A proline in a surface loop lay at the heart of the site studied on deoxyribose-phosphate aldolase from the Terrabacteria group, with hydrophobic side chains and several lysines nearby. The binder was a 65-residue minibinder. All structures and binding outcomes described here were computed, and none was measured.

Target sequence: MEMTKKEFVKYVDHSLLKPHLTKKEVIEGLEYAKEIGCASVCINPHNLKLAQEILAGTKVKIGTVIGFPSGAHTTFSKVVETKDAYSNGAVEMDMVIDIGALRNGEYEKVQKDIEAVVNASPAIVKVILEDAYLTKEEIKKGAELVEAAGAAYVKTSTGFAASGSTVEDLKIMREAVSKKVKVKAAGGLNNLQDCLAAIEAGADRVGISKTKAILAEF

Starting binder: RRYTLEELKKIDFEKASGDENFDLFKNAMELWSESYAEHGGVTEDTRQLKAMIIEISNLYMASPD

Structure prediction before any mutation:
Amino acid sequence: MEMTKKEFVKYVDHSLLKPHLTKKEVIEGLEYAKEIGCASVCINPHNLKLAQEILAGTKVKIGTVIGFPSGAHTTFSKVVETKDAYSNGAVEMDMVIDIGALRNGEYEKVQKDIEAVVNASPAIVKVILEDAYLTKEEIKKGAELVEAAGAAYVKTSTGFAASGSTVEDLKIMREAVSKKVKVKAAGGLNNLQDCLAAIEAGADRVGISKTKAILAEF
Amino acid sequence: RRYTLEELKKIDFEKASGDENFDLFKNAMELWSESYAEHGGVTEDTRQLKAMIIEISNLYMASPD
């Protein structure tokens, strides 16, 4: 796959999700995202107001996480998180699916949990499956439920599980949903070739934290 | 200027520039929030607006701007 640095940057959601990041480190990461002009930042909710200040006047979208990383939060809690995040400036919300409910085959519960988050704000909702815990059939079914619930993206991984994105899983997800639903790869994207392979497999966004090192490979 | 829902329905988002789509994205989100607050929840209007928000977001990604 052939892609310029400028084209690649438009796929990038720059992640600042490590729980131990200091305010100084978050500011540095946000200023870096502003400098490169990536698609979005994906940050912890308590940093949203700071991101509004630093990214004001730019086209870099502000994203955050919901029910993250476990997906085991109650639907009520996920809805409250979503409303709070939107009120603080988030326009993209990476929620985690109810992984246990999906594995239990409780598909109506899974779909309604996603619908509740989708209906809690006007923001773009991306739904993380956490592929590391799922069979190929569960990945396919999870992706179908994401589309049925009206979410904008299906996403592979939080980055906090033992494994992340694979070409095989991305192809399953891409095939499972119509063109109306976009695909995000995250987790296990350690270099430029990993990112380009994910995009070739059907990813429309890549969530990465090693952005500076990856962009240096151009 | 800020468009109404009916005006947004008439816009060909594929012909809008990247800057116009960014403004339309924000406009649609504001209308969604107002409709939600007025009606105490989601309605057919918020569903239409959500579909537009998703469409505009996807086109903004594809824009060369």

The binder's second helix lay across target Val91 and Pro122, and its third helix ran from that proline toward target Lys182. Each trial was compared with the current lead, initially the starting design. Mutations always refer to the binder.

The first trial was Ser57Phe + Met61Tyr. Ser57 had hydrogen-bonded to target Lys61 and touched Ile124, while Met61 only grazed target Lys10, Ala39 and Arg205. The pair was predicted to be harmful. Phe57 rested against target Glu92, Ile124 and Tyr153, and Tyr61 met target Lys61 and made a backbone hydrogen bond with Arg205. Two aromatic rings may have suited this charged patch poorly.

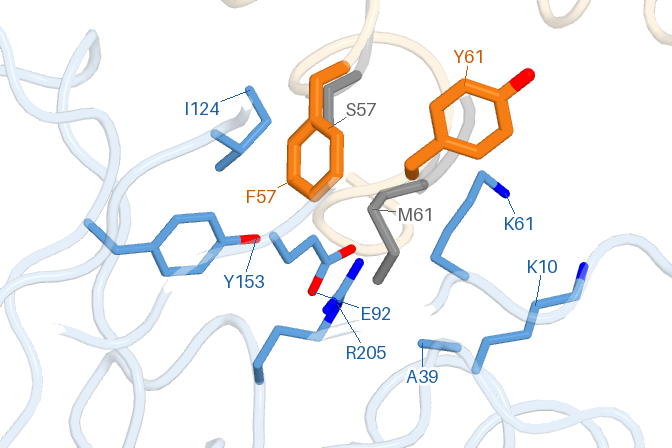
Ser57Phe + Met61Tyr near target Lys61, Glu92, Tyr153 and Arg205, with old side chains gray, new ones orange and target residues blue. Each close-up shows one of several predicted models, with close polar atoms joined by dashes; some don't hold up in repeat predictions, and the text doesn't count them.

Asp19Glu + Ile54Thr altered a salt bridge to target Lys59 and a hydrophobic contact with target Ala152. The modelled interface deteriorated sharply. Both new residues scarcely reached the target, and binder Tyr36 lost its hydrogen bond to target Lys83. The longer acid may have been misplaced, or threonine too small and polar.

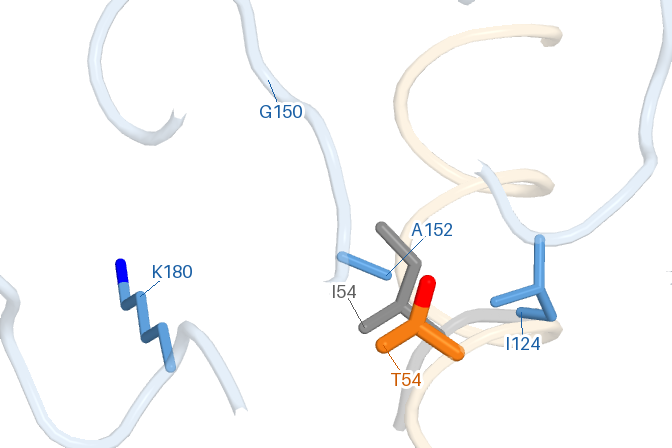
Ile54Thr near target Ile124 and Ala152.

In Ser33Tyr + Asn58Asp, the serine had been in marginal contact with target Tyr86 and Pro122, and the asparagine had leaned on target Lys182. The calculation disfavored the pair. Tyr33 settled against Tyr86, and Asp58 stayed beside Lys182 without forming a salt bridge. These contacts did not explain the decline.

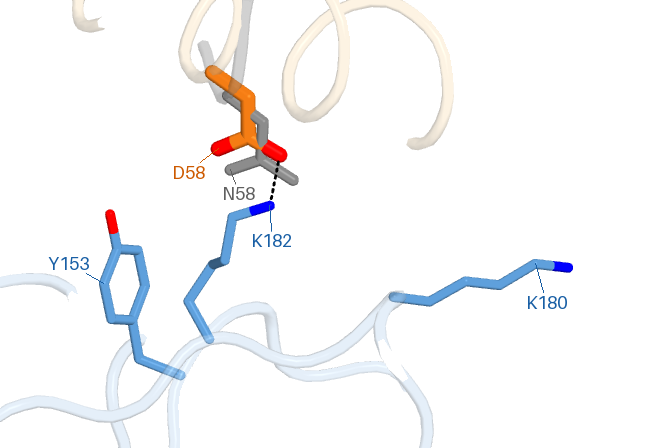
Asn58Asp near target Lys180 and Lys182.

Asn58Leu alone replaced the same neighbor of target Lys182. It was predicted to be very harmful, although leucine kept that contact and added target Tyr153. A polar amide probably suited these lysine-rich surroundings better than a hydrocarbon of similar size.

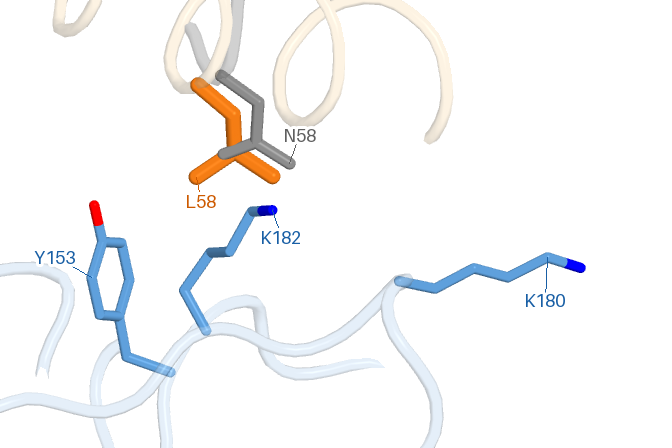
Asn58Leu near target Tyr153, Lys180 and Lys182.

Ser57His + Met61Glu revisited the serine bonded to target Lys61 and the loosely engaged methionine. The modelled interface improved, and this design became the current lead. His57 hydrogen-bonded to target Lys61 and Tyr153 while retaining the Ile124 contact, and Glu61 formed salt bridges with target Lys61 and Arg205. Binder Asn58 also gained a hydrogen bond to the backbone of target Lys180. Matching the patch's charge and polarity was the likely benefit, though neither mutation was tested alone.

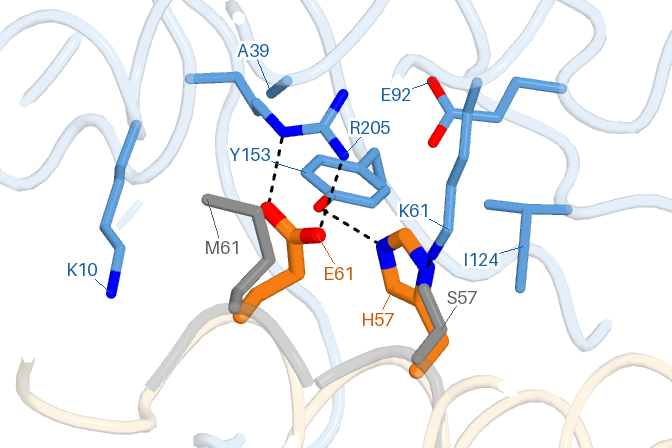
Ser57His + Met61Glu near target Lys61, Tyr153 and Arg205.

Ser33Ile replaced a serine that, in the current lead, hydrogen-bonded to target Tyr86. The mutation was predicted to be harmless but offered no gain, and it was not kept. Isoleucine lay against target Tyr86 and Pro122, so the added packing apparently offset the lost bond.

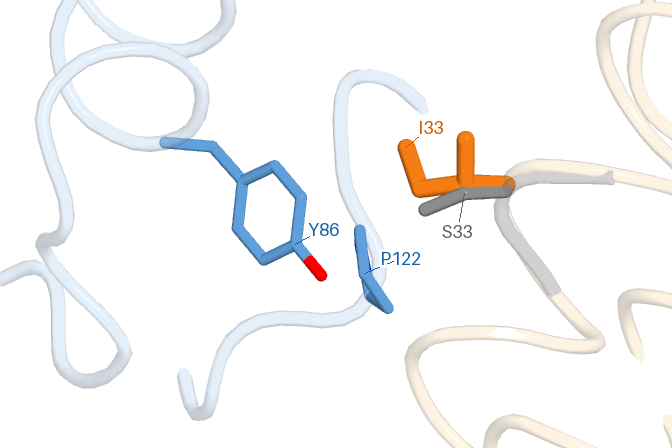
Ser33Ile near target Tyr86 and Pro122.

Phe22Trp enlarged a ring that by then touched target Lys59 and Lys61. It was favored by the calculation and carried forward. Tryptophan kept the same partners, and its broader face may have covered the lysine side chains more fully. Nearby, binder His57 exchanged its hydrogen bonds for one to target Glu92.

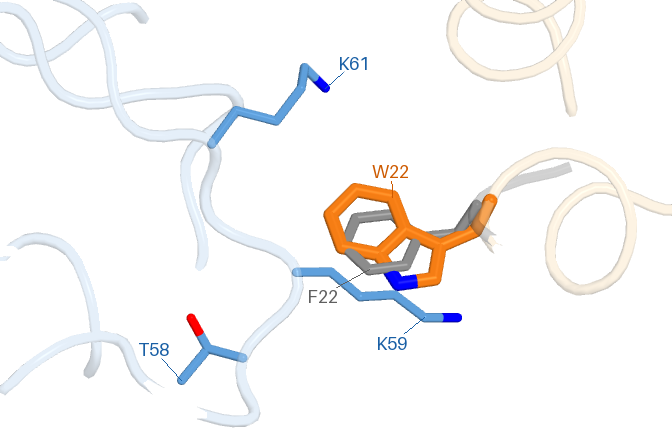
Phe22Trp near target Thr58, Lys59 and Lys61.

Trp22Ile + His57Arg replaced that tryptophan over the two lysines and the histidine lying among target Lys61, Glu92, Ile124 and Tyr153. A large deterioration of the modelled interface followed. Ile22 reached only Lys59. Arg57 formed a salt bridge with Glu92 but brought positive charge close to target Arg205, and binder Glu61 lost its bridge to Lys61. Repulsion and the missing ring could both have contributed.

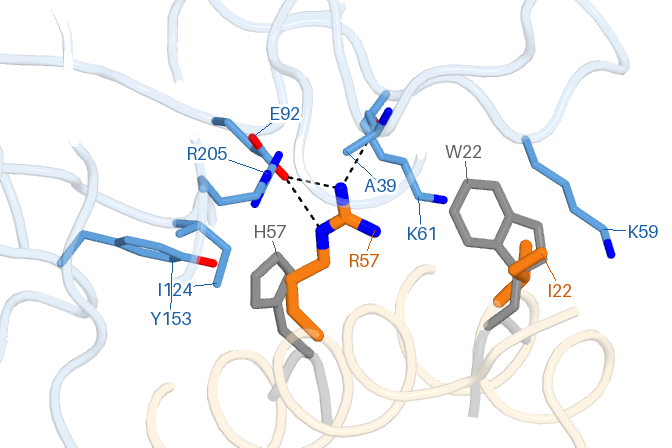
Trp22Ile + His57Arg near target Lys59, Lys61, Glu92 and Arg205.

His57Trp changed only the histidine bonded to target Glu92. The calculation strongly disfavored it. Trp57 hydrogen-bonded to target Tyr153 and touched Lys61, Glu92 and Ile124, but binder Trp22 lost contact with target Lys59 and binder Ser33 lost its bond to target Tyr86. The larger ring may have shifted the neighboring helix.

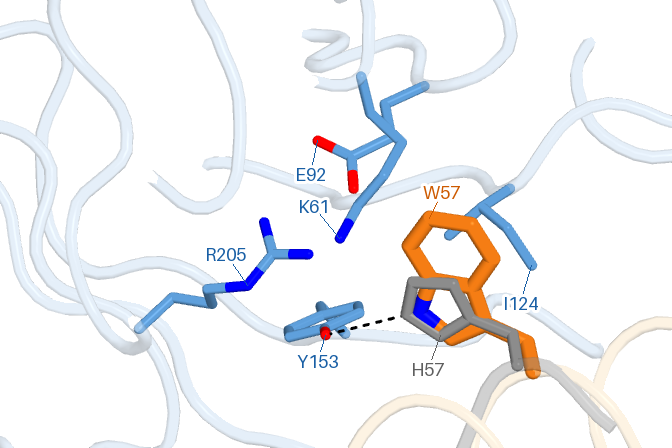
His57Trp near target Lys61, Glu92, Ile124 and Tyr153.

Trp22His + Lys50Arg changed the ring over target Lys59 and Lys61, along with a lysine hydrogen-bonded to the backbone of target Val118, Ser121 and Ala123. This combination was predicted to be harmful. Arg50 preserved those bonds and added one to the Pro122 backbone, whereas His22 made no lasting contact. The smaller ring was the more obvious suspect, but arginine could not be cleared.

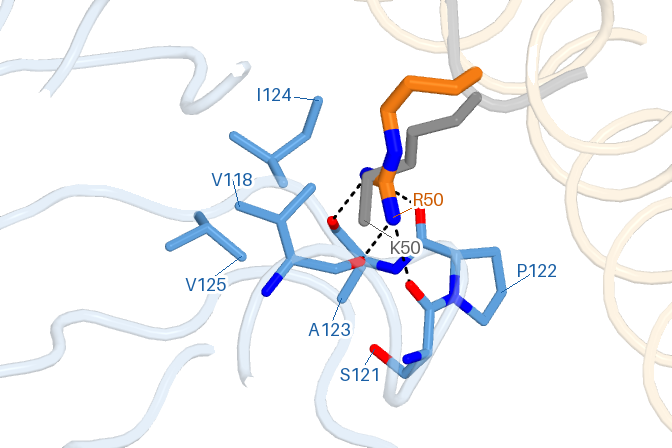
Lys50Arg near target Val118, Ser121, Pro122 and Ala123.

In Trp22Tyr + Met29Ile, the tryptophan covering the target lysines was exchanged together with a methionine resting on target Val91 and Pro122. The modelled interface deteriorated markedly. Tyr22 only brushed target Thr58 and Lys59, and Ile29 touched target Tyr86 and Pro122 but not Val91. Reduced coverage of the lysines was again a plausible cause.

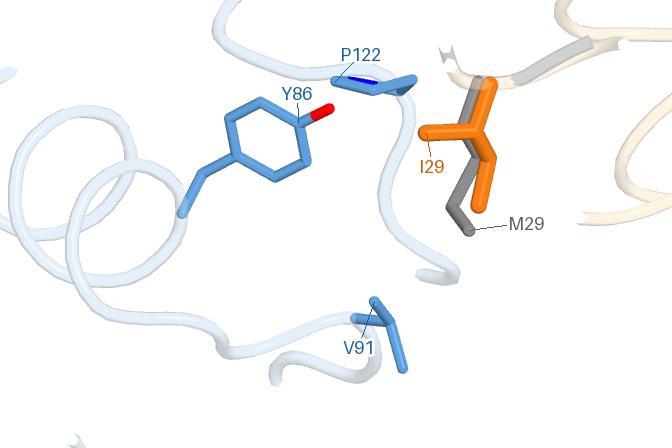
Met29Ile near target Tyr86, Val91 and Pro122.

Asp19Glu + Asn58Trp involved the salt bridge to target Lys59 and the amide bonded to the backbone of target Lys180. The pair was disfavored by the calculation. Glu19 had no stable partner, and Trp58 lay against target Lys182 without the backbone bond. Losing either polar interaction could have accounted for the result.

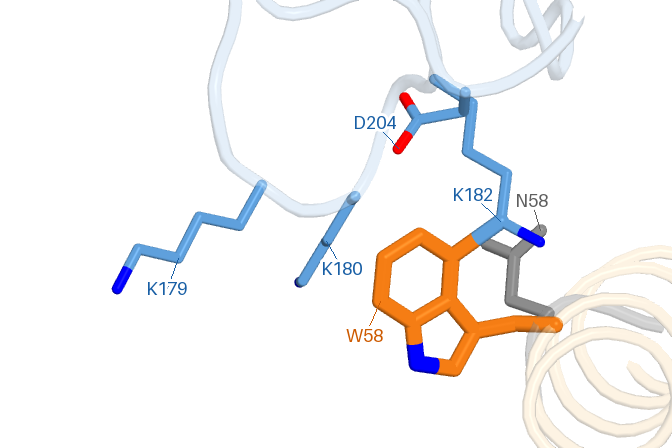
Asn58Trp near target Lys180 and Lys182.

Ile53Tyr + Asn58Glu replaced an isoleucine seated on target Pro122 and the asparagine beside target Lys180 and Lys182. The predicted harm was large. The binder could not be placed reliably on the target, so no new contacts could be read and the cause remained open.

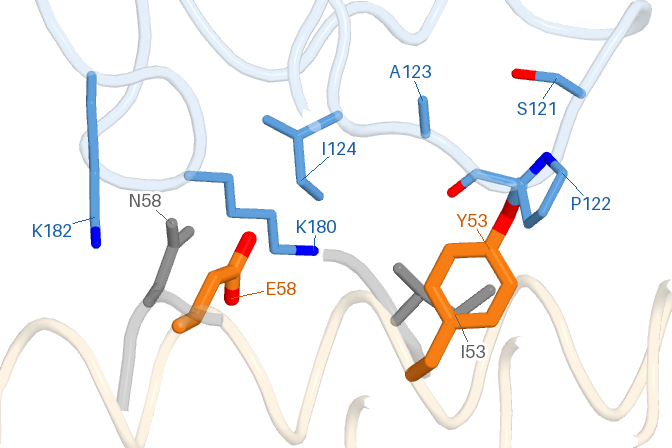
Ile53Tyr + Asn58Glu near target Pro122, Lys180 and Lys182, in an uncertain placement.

Lys26Tyr + Met29Ile changed a lysine with no consistent target contact and the methionine on target Val91 and Pro122. The calculation favored this design, which became the current lead. Ile29 spanned target Tyr86, Val91 and Pro122, while Tyr26 lightly touched target Lys61 and Val91. Binder His57 regained its bonds to target Lys61 and Tyr153, giving up Glu92. Fuller hydrophobic coverage may have helped, but Ile29 had also appeared in a disfavored pair and could not be credited alone.

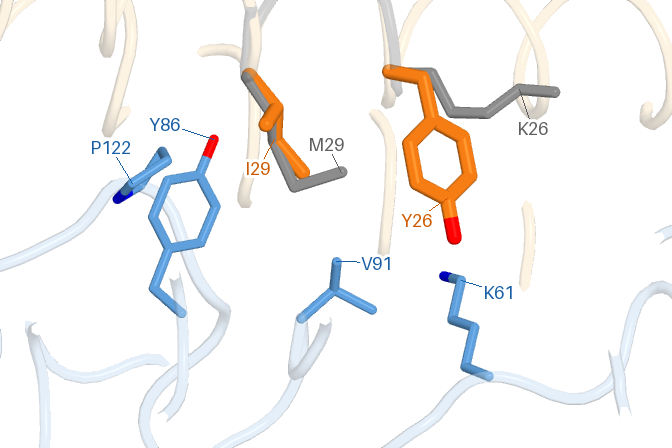
Lys26Tyr + Met29Ile near target Lys61, Tyr86, Val91 and Pro122.

Lys50Val removed the amine bonded to the backbone of target Val118, Ser121 and Ala123. The modelled interface deteriorated. Valine barely reached the loop, and the contacts of binder Ile29 with target Val91 and binder Trp32 with target Asn119 disappeared. The loop's carbonyls probably called for a long hydrogen-bond donor.

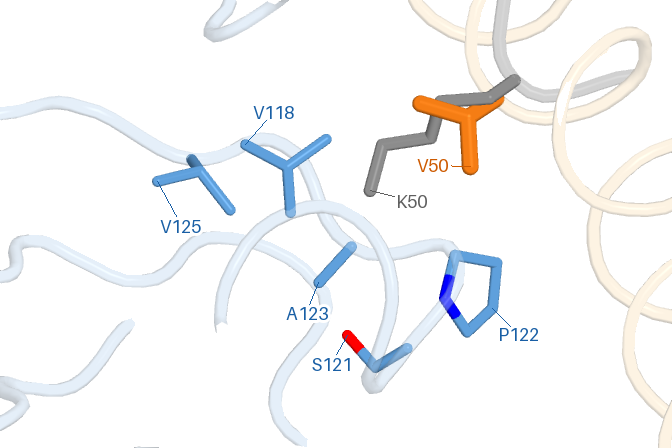
Lys50Val near target Val118, Ser121 and Ala123.

The best design carried Phe22Trp + Lys26Tyr + Met29Ile + Ser57His + Met61Glu. The calculation strongly favored it over the starting design and placed it on the target with confidence.

Final binder: RRYTLEELKKIDFEKASGDENWDLFYNAIELWSESYAEHGGVTEDTRQLKAMIIEIHNLYEASPD

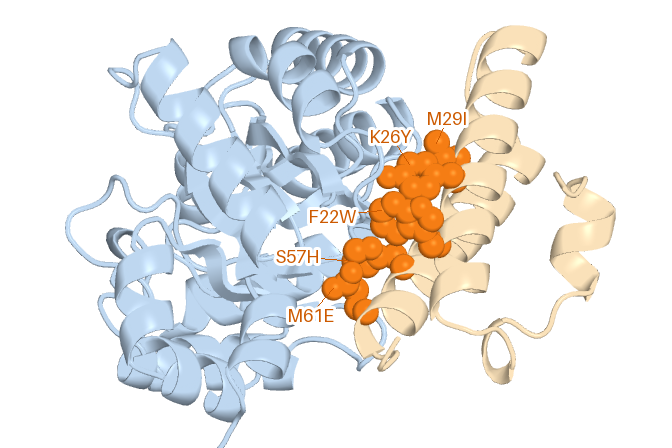
The final complex, with the target pale blue, the binder pale orange and side chains that differ from the start as orange spheres.

The predictions favored a hydrophobic center with closely matched polar groups around it. Binder Phe25, Ile29, Trp32 and Ile53 covered the surface around target Val91 and Pro122, and binder Ile54 met target Ala152. Binder position 22 did best with tryptophan over target Lys59 and Lys61, and position 50 with lysine reaching the backbone around Pro122. Histidine at 57 together with glutamate at 61 suited target Lys61, Tyr153 and Arg205. Aspartate at 19 and asparagine at 58 were preferred in every comparison, although most replacements came in pairs. Position 33 accepted serine or isoleucine.

The calculations argued against smaller side chains at binder position 22, valine at 50, tryptophan at 57 and leucine at 58 and, less directly, against positive charge beside target Arg205. Additional contacts alone did not ensure better predicted binding.